Student: The target is dynein light chain from Anaeramoeba flamelloides: MSNQKTPILFIEIEGNDMKNEMRRDAVEVAVQGLNNQKLTSELEVAKFIKKKFDSKYGETWVCVVGSEFGSVVTPMPGHYILFRVGNMSIQLFKLKK

The starting nanobody, numbered sequentially along its chain, is: QVQLQESGGGLVAAGGSLRLSCAASGNIPSINIMGWYRQAPGKERELVASIYRDGSLDYADSVKGRFTISRDNAKNTVYLAMASLKPEDTAVYYCAAFVIIPLDDNDNALKFVEYWGQGTQVTVSS

Predicted complex (target, then binder):
């Protein structure tokens, strides 16, 4: 009988202006994408997160996934988050209309 | 802590059906992901199906169209309806729950915690 314990991962929000529900959705969708074994690259995870957010919150989201990067963006107010899931950084924001 | 209790496993003939249940209990703020994994002898544990807080579903390709995951939020219980069972589905089936726990009042630091059940045997005879 196997009773596996998996290591605890930390999530740290490095910057955001989202309301609570959207912020929680961002973290959950990122964890979903990173947990999905069919998504084998950072690009596939980014596409997954973007698709989920476009569907729920309307187009046009941009998502960047990587272990380390720098960026400067001017997102729609209230539609920006930068966070880490373990060693993976995720930047998710909506373009201004 | 979250405690998971699986039930519904057993022996079934090929082509048959089973329904697995997994009840979550304990002091949990919110379960973000619940799912079923399986492990056959000599093989790695693999995802079977997951259900997310927003209702999204994921299925392994090998079970898509035959298995259905569902949830009763009032009971913190997830189900796996298994139909058209094949001998290749023989495995120990584990329930898992994944919880994102805030570490501060502003949700700026969080941890991802996994809980696992003890497993239930499913055996499909040919």
């Amino acid at each position: 009988m196997s009773n596996q314990k998996t290591p605890i991962l930390f999530i740290e929000i490095e910057g955001n202006d989202m309301k609570n529900e959207m912020r929680r959705d961002a973290v959950e969708v990122a964890v979903q994408g990173l947990n999905n074994q069919k998504l084998t690259s950072e690009l596939e995870v980014a596409k997954f997160i973007k698709k989920k957010f476009d569907s729920k919150y309307g187009e046009t989201w941009v998502c960047v996934v990587g272990s380390e990067f720098g960026s400067v963006v001017t997102p729609m107010p209230g539609h920006y988050i930068l966070f880490r899931v373990g060693n993976m950084s995720i930047q998710l924001f909506k373009l201004k209309k | 802590q979250v405690q998971l209790q699986e039930s519904g496993g057993g022996l079934v003939a090929a082509g048959g059906s089973l329904r697995l249940s997994c009840a979550a209990s304990g002091n949990i703020p919110s379960i973000n992901i619940m799912g079923w994994y399986r492990q056959a002898p000599g093989k790695e544990r693999e995802l079977v199906a997951s259900i997310y807080r927003d209702g999204s579903l994921d299925y392994a390709d090998s079970v898509k169209g035959r298995f259905t995951i569902s949830r009763d939020n009032a009971k913190n219980t997830v189900y796996l309806a298994m139909a058209s069972l094949k001998p290749e589905d023989t495995a120990v089936y584990y329930c898992a729950a994944f919880v994102i726990i805030p570490l501060d009042d502003n949700d700026n630091a969080l941890k991802f915690v996994e809980y696992w059940g003890q497993g239930t045997q499913v055996t499909v005879s040919s």

Tutor: All structures and effects here are computed, not measured, with each outcome resting on a score for the predicted interface.

Student: What does Lys111→Leu in CDR3 do?

Tutor: The score is essentially unmoved, so the starting design remains the template. Leucine lies against target Ile8 and Phe10, as lysine does, suggesting that these greasy neighbours need no positive charge.

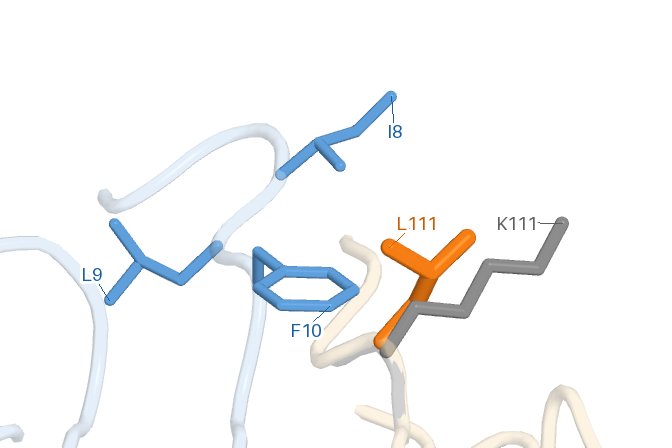
Lys111→Leu is shown beside target Ile8, Leu9 and Phe10, with the old side chain gray, the new one orange and target residues blue. Dashes in these pictures mark polar contacts in a single prediction; the discussion ignores those that don't recur across predictions.

Student: And Phe112→Leu, next door?

Tutor: This candidate is superior by the score and becomes the template. Both residues pair backbones with target Leu9 and nestle against Leu9 and Val31, while binder Ile100 loses touch with target Ile11. The smaller leucine may fit more easily, though the contacts don't establish that.

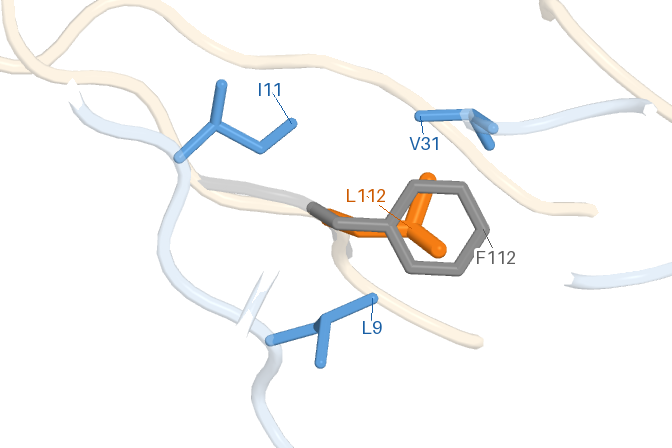
Phe112→Leu is shown with target Leu9, Ile11 and Val31.

Student: What about Glu114→Ile, further along CDR3?

Tutor: It is predicted to be harmful and is dropped. Isoleucine retains glutamate's contact with target Pro7 and adds a backbone hydrogen bond to it. Binder Leu110 gains target Val27, while framework Trp116 loses target Thr6. That mixed exchange offers no clear explanation.

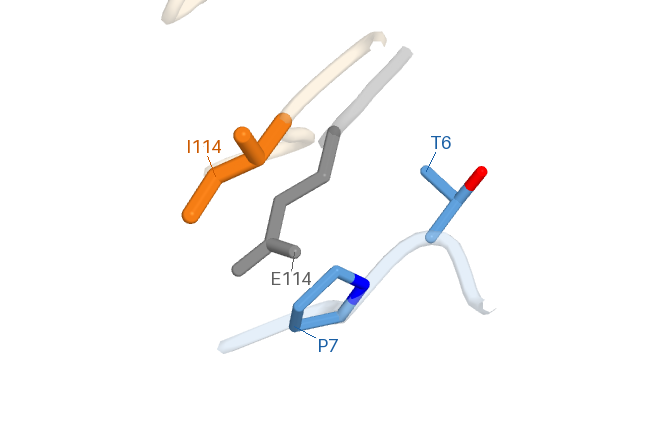
Glu114→Ile appears beside target Thr6 and Pro7.

Student: How do Tyr52→Lys and Asp54→Phe in CDR2 fare with Phe98→Leu in CDR3?

Tutor: They are far inferior by the score, and the template stays. In the template, Tyr52 rests on target Gln32, Asp54 has no lasting partner and Phe98 grazes target Asn35. The candidate has no reliable placement, so no single mutation can be blamed.

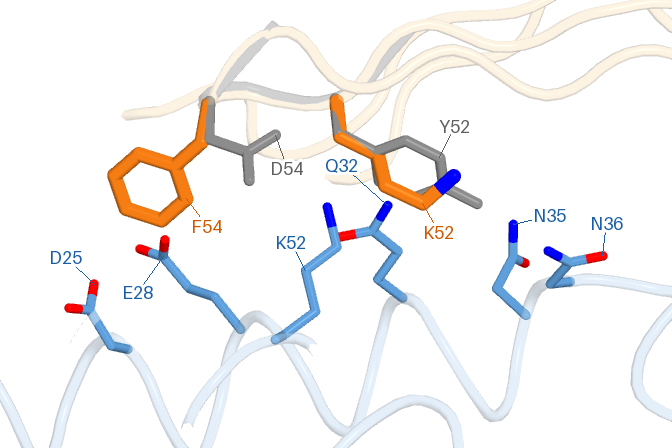
Asp54→Phe and Tyr52→Lys are laid onto the earlier pose, near target Asp25, Glu28, Gln32 and Lys52.

Student: What happens with Leu110→Met in CDR3?

Tutor: It is predicted to be harmless, but is not adopted. Methionine preserves leucine's backbone pairing and packing with target Ile11, and also reaches Ile13 and Val27. Either hydrophobic side chain seems adequate.

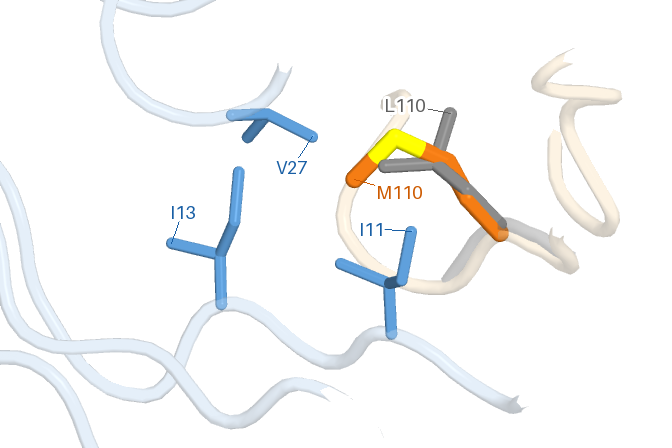
Leu110→Met is drawn with target Ile11, Ile13 and Val27.

Student: And Phe98→Ile with Lys111→Tyr?

Tutor: The pair is inferior by the score and is set aside. Position 98 still skims target Asn35, and 111 still meets target Ile8 and Phe10. Binder Trp116 loses target Thr6, but such similar contacts leave the cause uncertain.

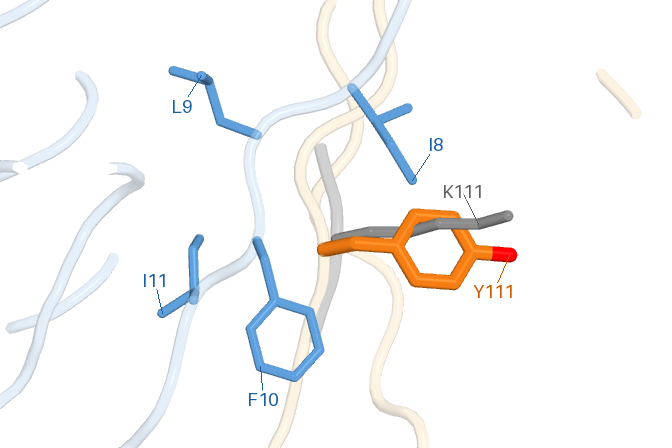
Lys111→Tyr is shown along target Ile8, Leu9, Phe10 and Ile11.

Student: What of Arg53→Asn, Asp54→Ile and Asp58→Glu, all in CDR2?

Tutor: Together they are predicted to be very harmful, and none is kept. Neither aspartate has a steady partner, but Arg53 forms a salt bridge with target Glu28, which neutral asparagine cannot. That might contribute, although the candidate's pose is too uncertain to tell.

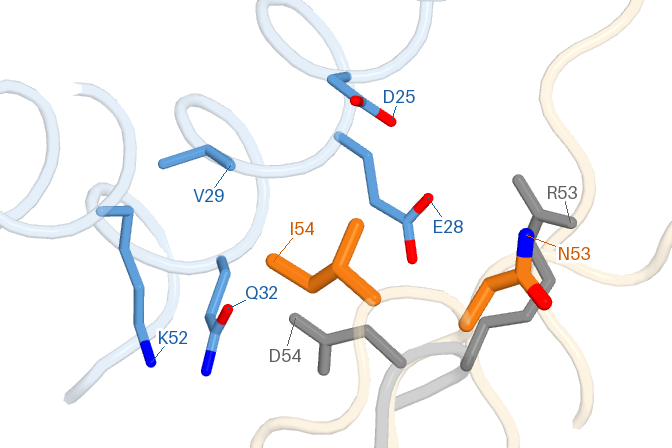
Asp54→Ile and Arg53→Asn appear with target Asp25, Glu28, Gln32 and Lys52.

Student: What does Leu112→Pro do?

Tutor: By the score it is far inferior, so leucine stays. No dependable pose emerges. Proline lacks the backbone NH and constrains the chain, probably disrupting the pairing with target Leu9 and the packing against Val31.

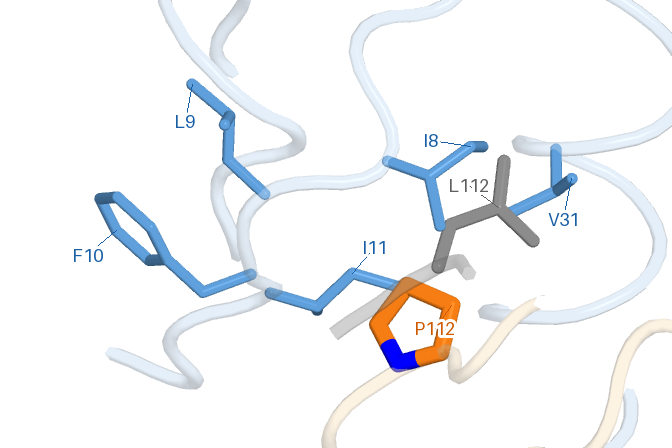
Leu112→Pro is shown among target Ile8, Leu9, Phe10, Ile11 and Val31.

Student: How about Asp54→Ser with Val113→Arg in CDR3?

Tutor: These are predicted to be helpful, and both enter the template. Neither old residue has a consistent contact. Now Ser54 brushes target Lys56, and Arg113 brushes target Thr6 and Pro7. Binder Arg45 and Leu110 gain target Gln37 and Val27 respectively, while Trp116 loses Thr6. The benefit may come from the binder settling differently.

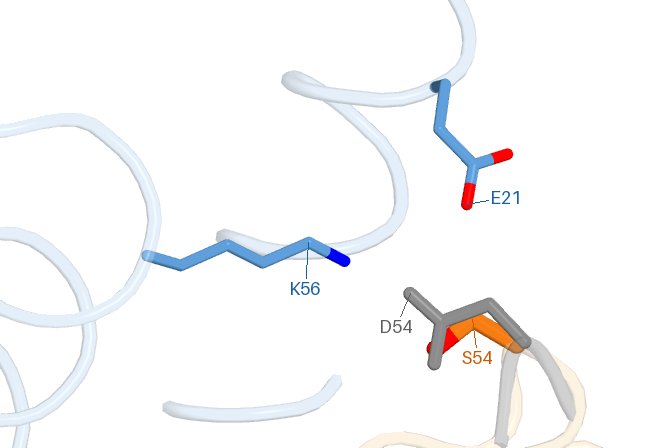
Asp54→Ser is shown near target Glu21 and Lys56, with the old binder laid onto the new pose.

Student: And Ser54→Pro, Ser56→Val and Asp58→Arg in CDR2?

Tutor: This candidate is far inferior by the score and is discarded. In the template, target Lys52 has a hydrogen bond with Ser56 and a salt bridge with Asp58. Valine removes the hydroxyl, arginine reverses the charge and proline stiffens the loop. Any could matter, and the new placement is unresolved.

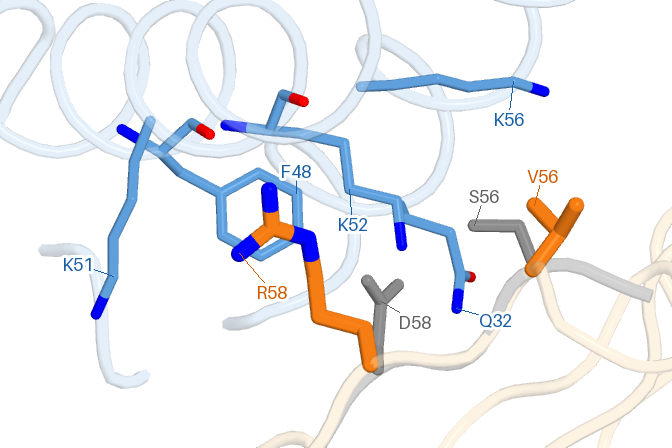
Asp58→Arg and Ser56→Val are laid onto the earlier pose, near target Gln32, Phe48, Lys52 and Lys56.

Student: What does Glu114→Ile do on the current template?

Tutor: Here it is predicted to be helpful, and it is carried forward. Glutamate's hydrogen bonds to target Thr6 and Asn35 give way to backbone pairing with Thr6. Binder Leu47, Asp58 and Arg113 gain target Gln32, Phe48 and Ile8 respectively, while binder Ile33 and Tyr52 release Gln32. The reversal suggests that this mutation depends on the changes at 54 and 113.

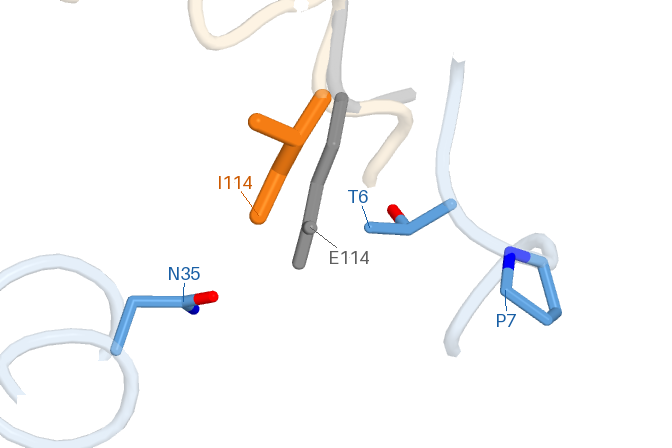
Glu114→Ile is drawn with target Thr6, Pro7 and Asn35.

Student: What about Tyr52→Thr and Arg53→Ser, with Ala109→Ile in CDR3?

Tutor: The trio is superior by the score and forms the new template. Tyr52 lies against target Glu28, Val29 and Lys52, whereas threonine meets Glu28 and Gln32. Arg53 sits near the like-charged target Arg24, whereas serine hydrogen-bonds to Glu28. Position 109 only grazes target Ile11 either way. Binder Ile33 gains target Val31 and Gln32, so smaller CDR2 residues may let the binder approach this helix more closely.

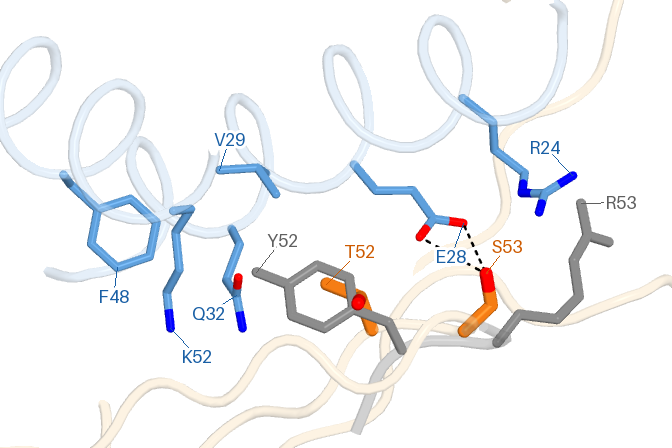
Tyr52→Thr and Arg53→Ser appear with target Arg24, Glu28, Val29, Gln32 and Lys52.

Student: How do Ser50→Asp and Ser56→Gly in CDR2 fare with Asn106→Tyr in CDR3?

Tutor: They are predicted to be harmful and are not retained. Each serine bonds to target Gln32 through both backbone and side chain, but Asp50 keeps only the side-chain bond and Gly56 only the backbone one. Position 106 still bonds to target Arg23, while framework Tyr37 loses target Asn35 and Gln37. A thinner polar network plausibly explains the decline.

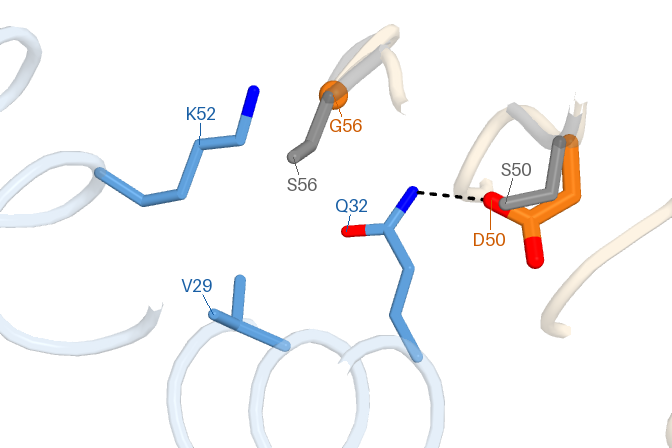
Ser56→Gly and Ser50→Asp are shown with target Val29, Gln32 and Lys52.

Student: And Leu57→Ile in CDR2, with Asp107→Glu and Ile114→Thr in CDR3?

Tutor: The score is about level, leaving the template unchanged. Positions 57 and 107 keep their bonds to target Lys52 and Arg23, which use the backbone and so may tolerate similar side chains. Position 114 trades packing against target Thr6 for a hydrogen bond.

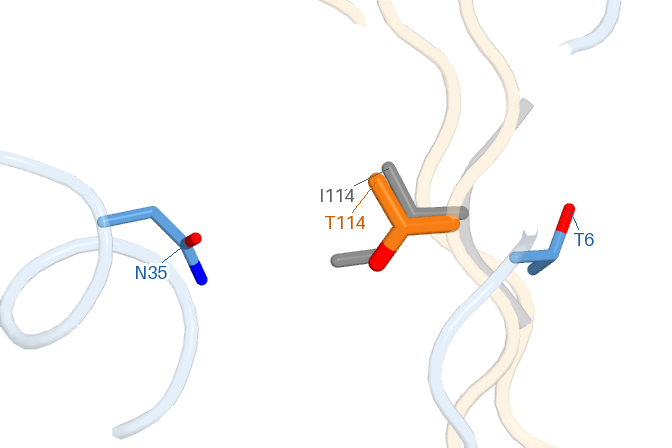
Ile114→Thr is drawn beside target Thr6 and Asn35.

Student: What of Ile33→Phe in CDR1, with Asn106→Gly and Leu110→Thr?

Tutor: The combination is far inferior by the score and is rejected. Phe33 keeps target Val31 and Gln32 but loses Glu28. Binder positions 106 to 108 all lose their bonds to target Arg23. Thr110 still pairs with target Ile11, but swaps hydrophobic packing for another hydrogen bond. These losses probably add up, though their shares are unknown.

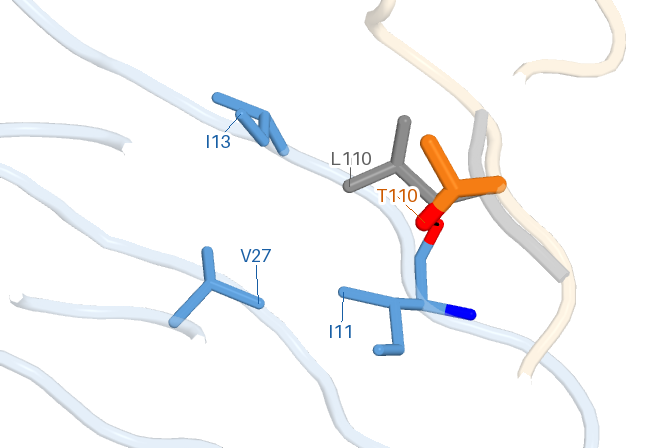
Leu110→Thr is shown with target Ile11, Ile13 and Val27.

Student: What does Ser53→Arg do?

Tutor: It is predicted to be harmless, and serine stays. Its hydrogen bonds to target Glu28 give way to a glancing contact, and binder Ile100 loses target Ile11. Those bonds seem dispensable, so serine alone probably doesn't explain the earlier trio's gain.

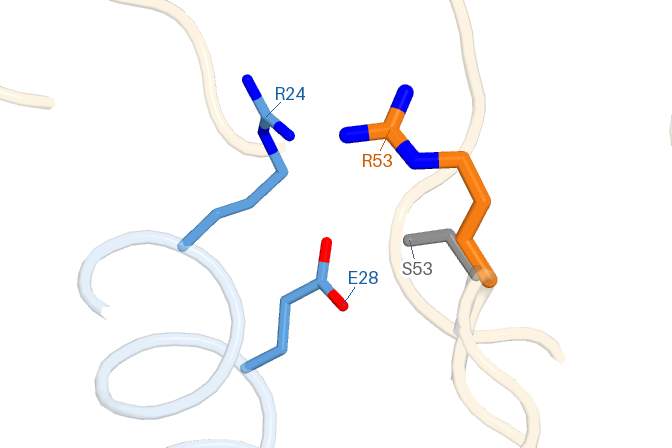
Ser53→Arg appears beside target Arg24 and Glu28.

Student: Which design is best overall?

Tutor: The one carrying Tyr52→Thr, Arg53→Ser, Asp54→Ser, Ala109→Ile, Phe112→Leu, Val113→Arg and Glu114→Ile. It is far superior to the start by the score, with a confidently predicted interface: QVQLQESGGGLVAAGGSLRLSCAASGNIPSINIMGWYRQAPGKERELVASITSSGSLDYADSVKGRFTISRDNAKNTVYLAMASLKPEDTAVYYCAAFVIIPLDDNDNILKLRIYWGQGTQVTVSS

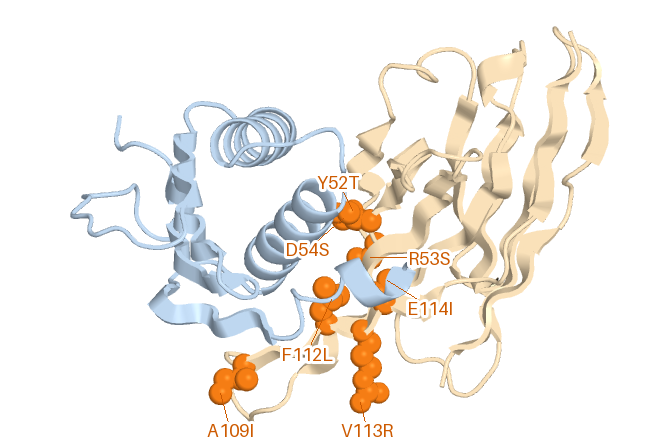
The final complex shows the target in pale blue, the binder in pale orange and side chains differing from the start as orange spheres.

Student: So what does this target want from a binder?

Tutor: The predictions favor a CDR3 that runs alongside the target's strand, with binder positions 108, 110 and 112 pairing backbones with target Ile13, Ile11 and Leu9. Leucine or methionine suits 110, leucine beats phenylalanine at 112, and 111 accepts lysine or leucine. Binder residues 106 to 108 hold target Arg23.

Against the target's helix, they favor hydrophobic Ile33 near Val31 and small polar residues at binder positions 50, 52 and 56 around target Gln32. Position 53 accepts serine or arginine, while isoleucine at 114 helps only in the right context.

They argue clearly against proline at 112. More tentatively, since these changes come in groups, avoid a polar residue at 110, a positive charge at 58, bulky hydrophobic residues at 54, and losing the serines at 50 and 56.